Antibody Fv design against a bacterial acyl-CoA thioesterase

Target, acyl-CoA thioesterase: MNSDENKRIIETSFHVRYAETDAMAVVHHANYLIYFEEGRSQYMRDIGSDYAHIEASGFQLPVTETGIRYVGSLRYGQLATVRTWLEENRSRRVTFAYEVMNNESDKVLVSGFTRHVWTDTKGRVTRMPEEWKKLFESNFPA

Starting antibody Fv: VH: QITLKESGPTLVKPTQTLTLTCTFSGFNFLFTDPAISWIRQPPGKALEWLASIKPSDRKIYNPSLKSRLTVTKDTSKNQVVLTMTNMDPVDTATYYCARTGKYWFDYWGQGTLVTVSS VL: DIQMTQSPSSLSTSVGDRVTITCRASQDINNDLAWYQQKPGKAPKLLIYDANTLQSGVASRFSGSGSGTDFTFTISSLQPEDVATYFCQQYAINRRTFGQGTKLEIK

Predicted starting complex, target first:
Amino acid sequence: MNSDENKRIIETSFHVRYAETDAMAVVHHANYLIYFEEGRSQYMRDIGSDYAHIEASGFQLPVTETGIRYVGSLRYGQLATVRTWLEENRSRRVTFAYEVMNNESDKVLVSGFTRHVWTDTKGRVTRMPEEWKKLFESNFPA
Amino acid sequence: QITLKESGPTLVKPTQTLTLTCTFSGFNFLFTDPAISWIRQPPGKALEWLASIKPSDRKIYNPSLKSRLTVTKDTSKNQVVLTMTNMDPVDTATYYCARTGKYWFDYWGQGTLVTVSS
Amino acid sequence: DIQMTQSPSSLSTSVGDRVTITCRASQDINNDLAWYQQKPGKAPKLLIYDANTLQSGVASRFSGSGSGTDFTFTISSLQPEDVATYFCQQYAINRRTFGQGTKLEIK
């Protein structure tokens, strides 16, 4: 019952753009990956970091796996909300989870996850750097 | 323990604007999923959901009343404020604030009766 | 909008009896339904969510069942403290709507 109360959930909102929609007048399924990226970028900023800082420190956090479930659609001009939280935090890997909805609704339209590994600038898998270990631990409830 | 309490006027005249404050404690509103919601109950009638506000400041309104409702928050005071314009005698009701867990209302304030009459 | 119709509107039974209250939605709401208890002069109390999941701290004599449009709330053995109005609420769409309630009394 109360597990969601212990998660740090970041909500990111933006209007759906015409270029993101397909011939069926709904957001093309591939564009939800971009929406997920918007969500996790805002998550990182809100906890006190960002992707540019990761790269400036000599690390990368590439996506290695993603999963998406579509149960509804967004359309051009709607205000979308992406809910983002840290699902798993391991020594070399992190998982973000996402829920996408119309801003005026709590009903999930699209859900999913992205799994990431820490790498150095040459793509070799590394341990999570200590700086981000502390940040994620402060924002990943037990 | 989780508590919520409604405060504001108990009598308003037709056409006036109602302002109610919900003061709450016992849970983290800044980073959690729970919303604060306003629900009313006219005497002897069914409950009616009015509006909800998330920690992110995202607001969700009952579409039939949206033009009359504004909900805002003051996180530093643990308060949420409901404003409802153009009050009419049919708006006489007990007004509740409640914590919205996922989609349901899991903790409620005691309610405040607001009477709308000349 | 989704209308919620409860029956019966009132019910009078004896301590120890099984109580059954029904709620019908005007359209399919899957399992997006909650049940509340409201004692006279008090705020509502959540008993059940997702049609059949008991809220923490709620007595096990309360239960819910159903999906789609037809839902049932049951008290397996009525206790004196269960005198209240019971009502359902759907959350399948943004506009949450409530049943008008069933007033439960002891004979």

The site on the target joins Glu5 to Ile9 near the N-terminus, strand residues Glu11, Thr81 and Arg83, and the mostly looped stretch from Met101 to Val108. Numbering runs sequentially along each chain, without an antibody scheme. All structures and outcomes here are computed, not measured. Each round alters the incumbent, the best design so far.

1. Q: Do heavy-chain Phe31→Tyr and light-chain Ile93→Asp strengthen predicted binding? Phe31, in CDR-H1, rests against target Arg8, while Ile93, in CDR-L3, has no stable contact.

A: Yes, predicted binding strengthens, and both changes carry forward. Tyr31 keeps the Arg8 contact and forms a backbone hydrogen bond with target Ile9, while Asp93 finds no partner. That bond may help, but neither change is tested alone.

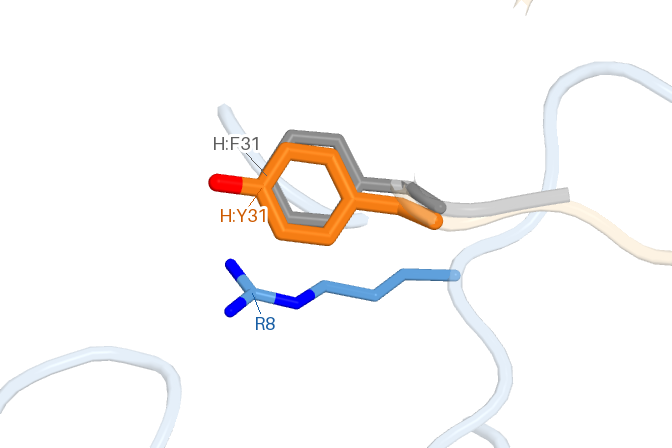
Heavy-chain Phe31→Tyr, with the old side chain gray, the new one orange and target Arg8 blue. Dashes in these pictures mark polar contacts in a single prediction; the text counts only contacts that most of the models share.

2. Q: How does light-chain Asn94→Gly compare with the incumbent? This CDR-L3 asparagine lies against target Ser105 and hydrogen-bonds to the backbone of target Glu104.

A: It is predicted to outperform the incumbent and replaces it. Gly94 only grazes target Ser105, Asp106 and Lys107. Heavy-chain Thr32 loses its packing against target Glu5, and heavy-chain Tyr103 its hydrogen bond to the target Asp106 backbone. These contacts do not explain the gain.

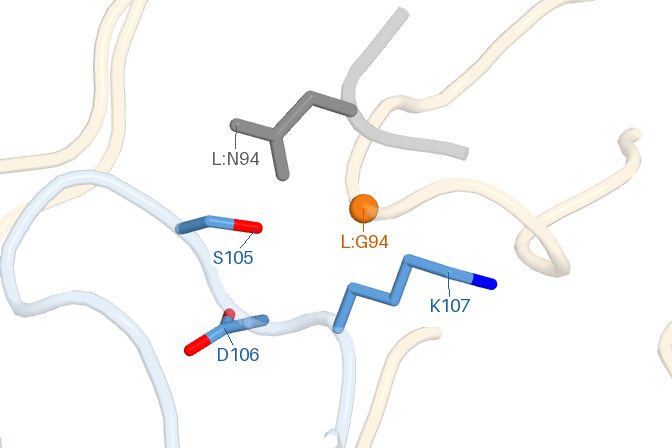
Light-chain Asn94→Gly with target Ser105, Asp106 and Lys107, the old binder overlaid on the new pose.

3. Q: Is the light-chain Gly94→Tyr variant expected to bind more tightly than the incumbent? The glycine only brushes the target loop from Ser105 to Lys107.

A: No, it is predicted to bind about as tightly, so Gly94 stays. Tyr94 leans on target Ser105. Elsewhere, target Glu5 and Lys107 gain contacts, but heavy-chain Lys54 and Arg58 lose their salt bridges to target Asp106. The gains and losses may cancel.

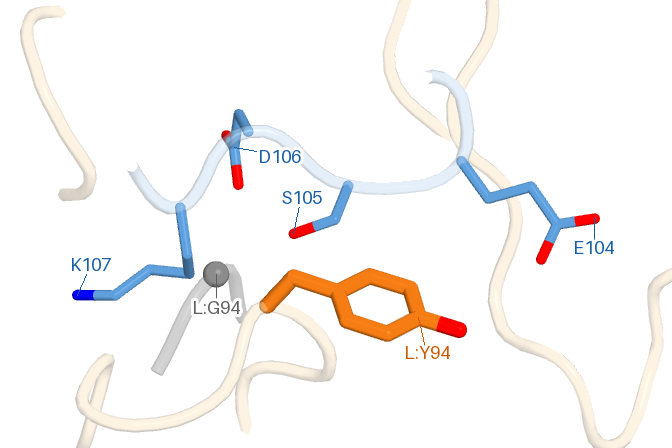
Light-chain Gly94→Tyr with target Glu104 through Lys107.

4. Q: Should I prioritize heavy-chain Tyr31→Trp when choosing binders to make? The tyrosine sits against target Arg8.

A: There is no particular reason to; computed binding is about unchanged, and Tyr31 stays. Trp31 meets target Arg8 and Ile10 and makes the backbone hydrogen bond with target Ile9. Aromatic rings pair well with arginine, and the smaller ring probably suffices.

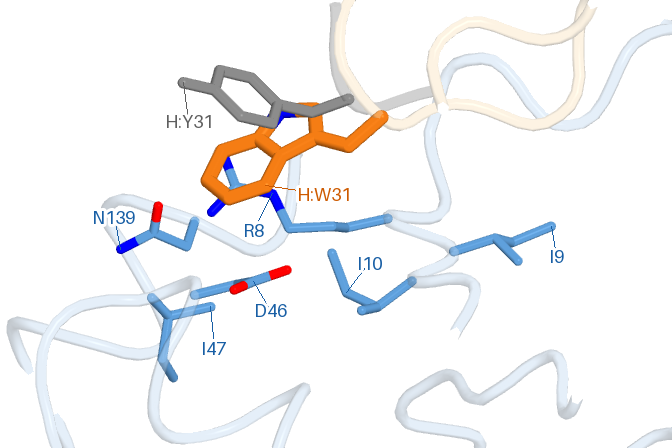
Heavy-chain Tyr31→Trp with target residues including Arg8, Ile9 and Ile10.

5. Q: Any predicted binding benefit from heavy-chain Arg58→Lys? This CDR-H2 arginine forms salt bridges with target Glu11 and Asp106. It also touches target Thr81 and Asn103 and hydrogen-bonds to the target backbone at Asn103 and Ser105, while lying near the like-charged target Arg83.

A: None; it is a large predicted liability, and Arg58 stays. The variant cannot be placed reliably on the target, so its contacts are unknown. Lysine keeps the charge, which suggests that arginine's longer reach and forked guanidinium group are needed to hold several partners at once.

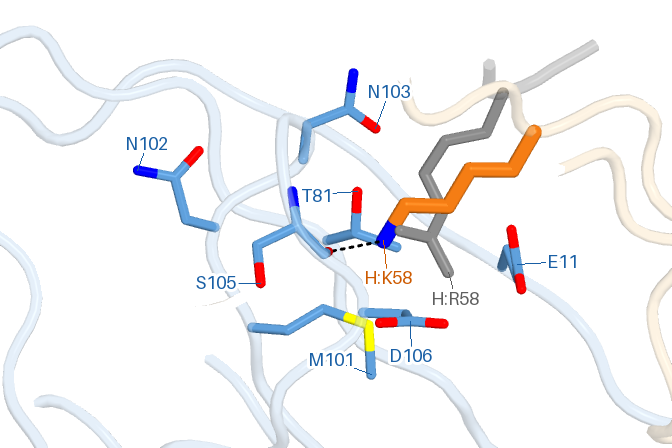
Heavy-chain Arg58→Lys with target residues including Glu11, Asn103 and Asp106.

6. Q: Do heavy-chain Arg58→Thr and light-chain Gly94→Gln strengthen modelled binding? Arg58 links target Glu11 to the target's Asp106 loop, which Gly94 skims.

A: No, modelled binding gets far weaker, and both changes are dropped. No dependable arrangement of the complex emerges. Short, neutral threonine probably cannot replace arginine's network, although the glutamine may contribute to the loss.

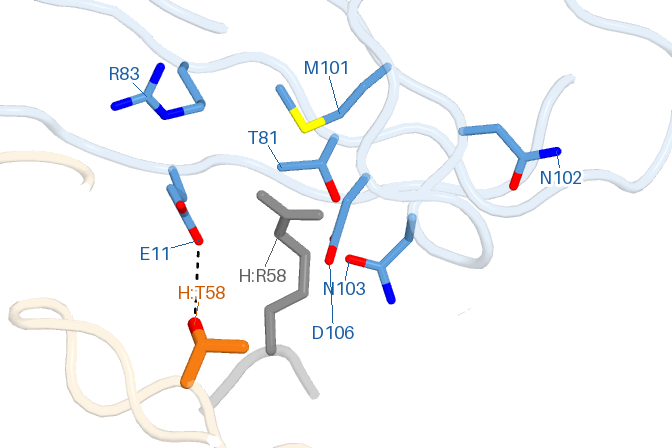
Heavy-chain Arg58→Thr with target residues including Glu11, Arg83 and Asp106.

7. Q: How does heavy-chain Thr32→Asn fare against the incumbent? This CDR-H1 threonine has only glancing contact with target Glu5 and Lys7.

A: It is expected to outperform the incumbent and carries forward. Asn32 settles against target Asn6, in the N-terminal helix. Its slightly longer, neutral amide plausibly fits this polar surface better than branched threonine does.

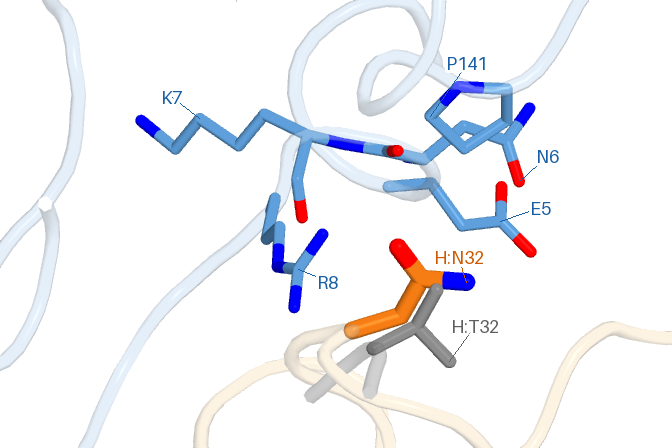
Heavy-chain Thr32→Asn with target residues including Glu5, Asn6 and Lys7.

8. Q: Is the heavy-chain Asp33→Asn variant predicted to bind more tightly? Asp33, in CDR-H1, touches target Ile9 and forms a salt bridge with target Arg83.

A: No, it is predicted to bind far less tightly, so Asp33 stays. Asn33 touches both residues but cannot form the salt bridge. Heavy-chain Asn32 gains contact with target Asp4 and a backbone hydrogen bond with target Lys7, without making up the loss. Because the side chain's shape hardly changes, the missing charge is the likely cause.

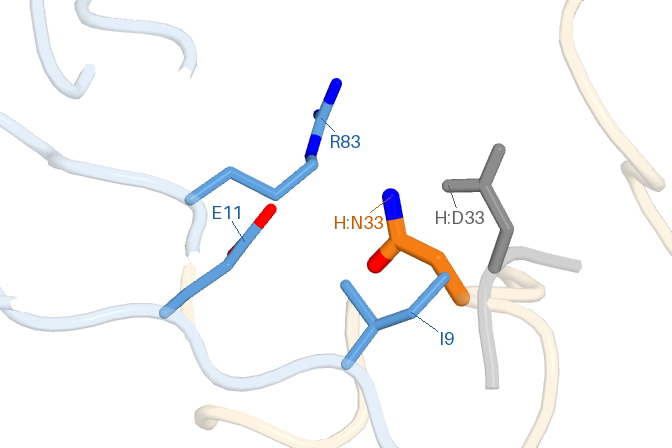
Heavy-chain Asp33→Asn with target Ile9, Glu11 and Arg83.

9. Q: Should I prioritize heavy-chain Pro34→Arg? This CDR-H1 proline has no lasting contact with the target.

A: No, deprioritize it; predicted binding falls, and Pro34 stays. Arg34 lies against target Glu5 and hydrogen-bonds to its backbone, while heavy-chain Asn32 gains a backbone bond with target Lys7. Added contacts do not account for a decline. Proline restricts the backbone and may help hold the loop's shape.

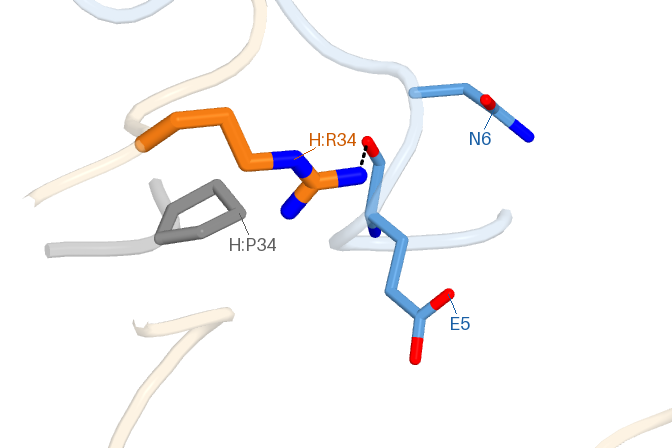
Heavy-chain Pro34→Arg with target Glu5 and Asn6.

10. Q: Any expected binding benefit from heavy-chain Asp33→Glu with heavy-chain Lys59→Leu? Asp33 engages target Ile9 and Arg83, while Lys59, in CDR-H2, grazes target Asn103.

A: None; the pair is a predicted liability and is dropped. Glu33 keeps both the packing and the salt bridge, and Leu59 brushes target Asn103 and Glu104. However, heavy-chain Arg58 loses its salt bridge to target Asp106. That may explain the decline, and either change could be responsible.

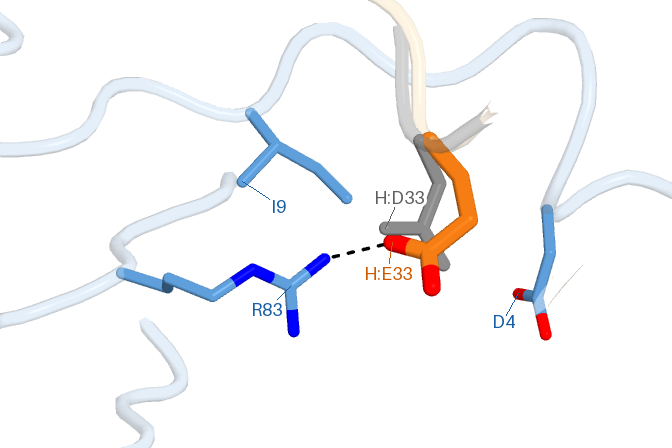
Heavy-chain Asp33→Glu with target Asp4, Ile9 and Arg83.

11. Q: Does heavy-chain Tyr31→Glu strengthen computed binding? Tyr31 rests on target Arg8 and shares a backbone hydrogen bond with target Ile9.

A: No, computed binding gets weaker, and Tyr31 stays. Glu31 loses both interactions and merely skims target Glu5, Asn6 and Lys7. An acid might seem a natural partner for arginine, but this spot appears to prefer the broad ring surface that phenylalanine, tyrosine and tryptophan all offer.

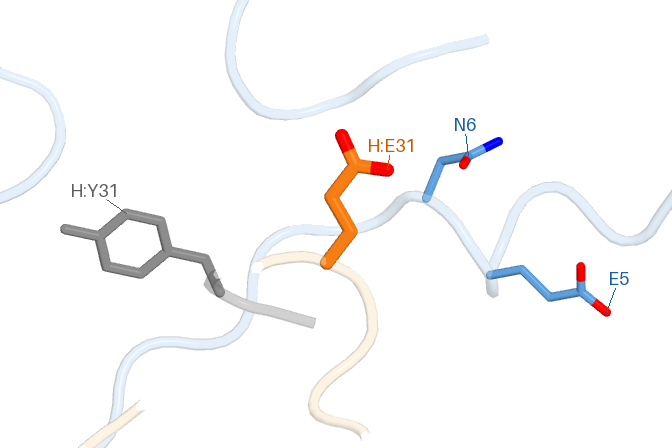
Heavy-chain Tyr31→Glu with target Glu5 and Asn6, the old binder overlaid on the new pose.

12. Q: How do heavy-chain Arg58→His and Ile60→Asn together compare with the incumbent? Arg58 bridges target Glu11 and Asp106, while Ile60, also in CDR-H2, lies along target Glu104, Ser105 and Asp106.

A: They are predicted to underperform it by a wide margin, and neither is kept. The modelled placement is too uncertain to assign contacts. Histidine is shorter than arginine and mostly neutral, and asparagine gives up nonpolar surface, so both changes could hurt.

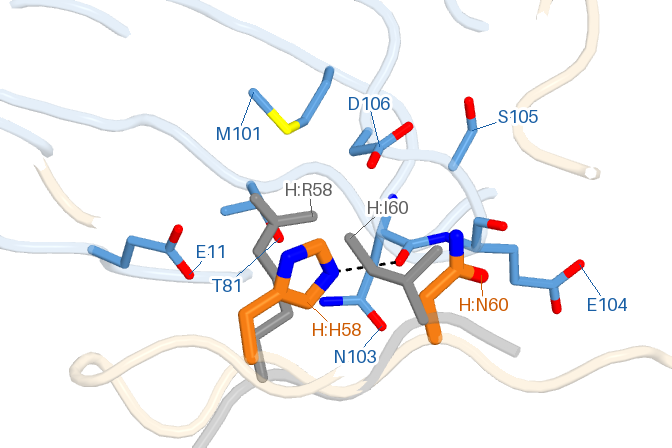
Heavy-chain Arg58→His and Ile60→Asn with target residues including Glu11 and Asn103 through Asp106.

13. Q: Is the heavy-chain Ile60→Phe variant expected to bind more tightly? The isoleucine fits against the target loop from Glu104 to Asp106.

A: No, it is expected to bind far less tightly, so Ile60 stays. Phe60 retains only target Glu104, and the antibody shifts on the target. Heavy-chain Lys54 gains a salt bridge to target Glu11, but heavy-chain Lys66 loses its bridge to target Glu104, as does light-chain Arg96 to target Asp106. The ring is probably too bulky for this space.

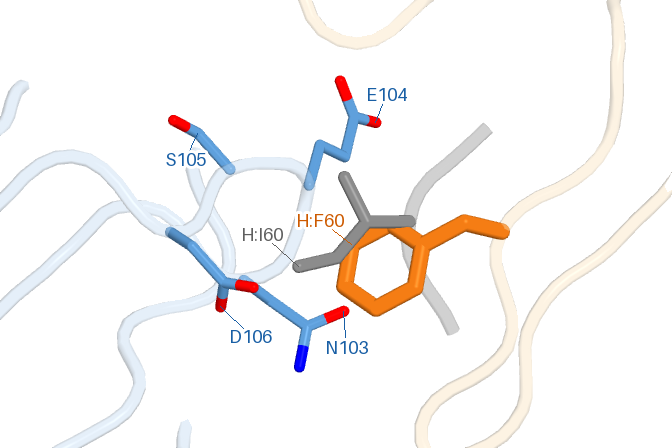
Heavy-chain Ile60→Phe with target Asn103 through Asp106.

14. Q: Should I prioritize heavy-chain Pro34→His with light-chain Gly94→Lys? Pro34 has no regular target partner, and Gly94 lightly touches target Ser105 through Lys107.

A: No, deprioritize the pair; predicted binding falls sharply, and the incumbent stands. His34 makes no stable contact, while Lys94 forms a salt bridge with target Glu104. The contacts leave the drop unexplained. Losing proline may unsettle CDR-H1, consistent with round 9, but the two effects cannot be separated.

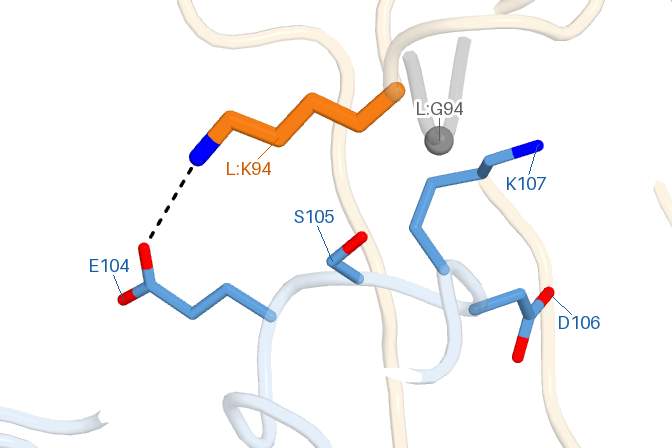
Light-chain Gly94→Lys with target Glu104 through Lys107.

15. Q: Any predicted binding benefit from light-chain Arg96→Asn? This CDR-L3 arginine forms a salt bridge with target Asp106.

A: None; it is a predicted liability, and Arg96 stays. Asn96 has no consistent target contact, and heavy-chain Tyr103 also loses its packing against target Asp106. A short, neutral side chain probably lacks the reach and charge to hold that aspartate.

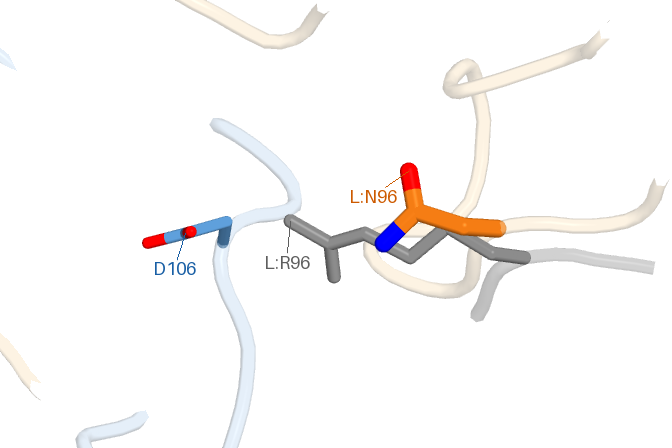
Light-chain Arg96→Asn with target Asp106.

16. Q: Does heavy-chain Asn32→Glu strengthen modelled binding? The asparagine sits against target Asn6.

A: No, modelled binding gets much weaker, and Asn32 stays. Glu32 leaves target Asn6 and only grazes target Lys7. Its extra length may fit poorly, or its charge may be unwelcome near target Asp4 and Glu5.

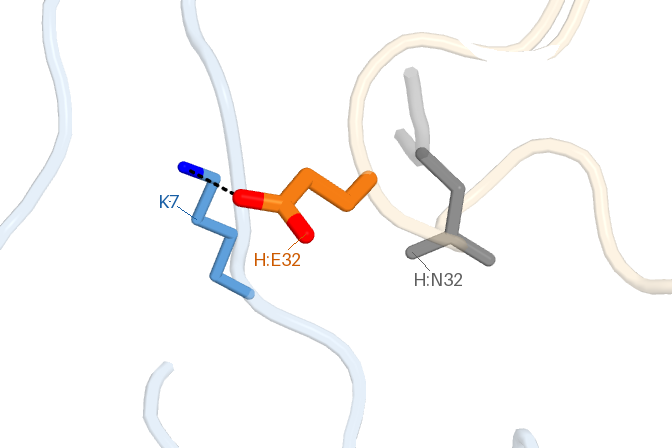
Heavy-chain Asn32→Glu with target Lys7, the old binder overlaid on the new pose.

The best design overall comes from round 7 and carries heavy-chain Phe31→Tyr and Thr32→Asn with light-chain Ile93→Asp and Asn94→Gly. It is predicted to bind far better than the starting antibody, with moderate confidence in its modelled interface.

Final design: VH: QITLKESGPTLVKPTQTLTLTCTFSGFNFLYNDPAISWIRQPPGKALEWLASIKPSDRKIYNPSLKSRLTVTKDTSKNQVVLTMTNMDPVDTATYYCARTGKYWFDYWGQGTLVTVSS VL: DIQMTQSPSSLSTSVGDRVTITCRASQDINNDLAWYQQKPGKAPKLLIYDANTLQSGVASRFSGSGSGTDFTFTISSLQPEDVATYFCQQYADGRRTFGQGTKLEIK

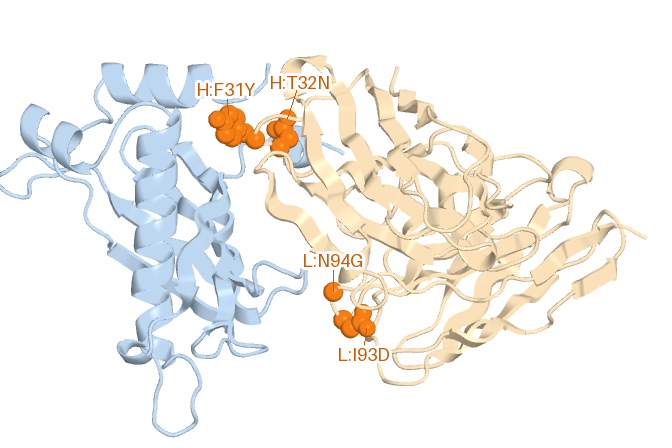
The whole final complex, with the target pale blue, the binder pale orange and side chains that differ from the start as orange spheres.

Against this target, the predictions favor precisely placed charges. Heavy-chain Arg58 spans target Glu11 and Asp106, heavy-chain Asp33 pairs with target Arg83, and light-chain Arg96 also holds target Asp106. Heavy-chain Lys54, Lys66 and Arg99 add salt bridges whose importance is untested.

Around these charges, the predictions favor an aromatic ring at heavy-chain 31, neutral asparagine at 32, proline at 34 and isoleucine at 60. At light-chain 94, glycine improves on asparagine, and tyrosine does about as well as glycine. On the heavy chain, they disfavor acids at 31 or 32, loss of the charge at 33, a bulky ring at 60 and replacement of Arg58, even by lysine.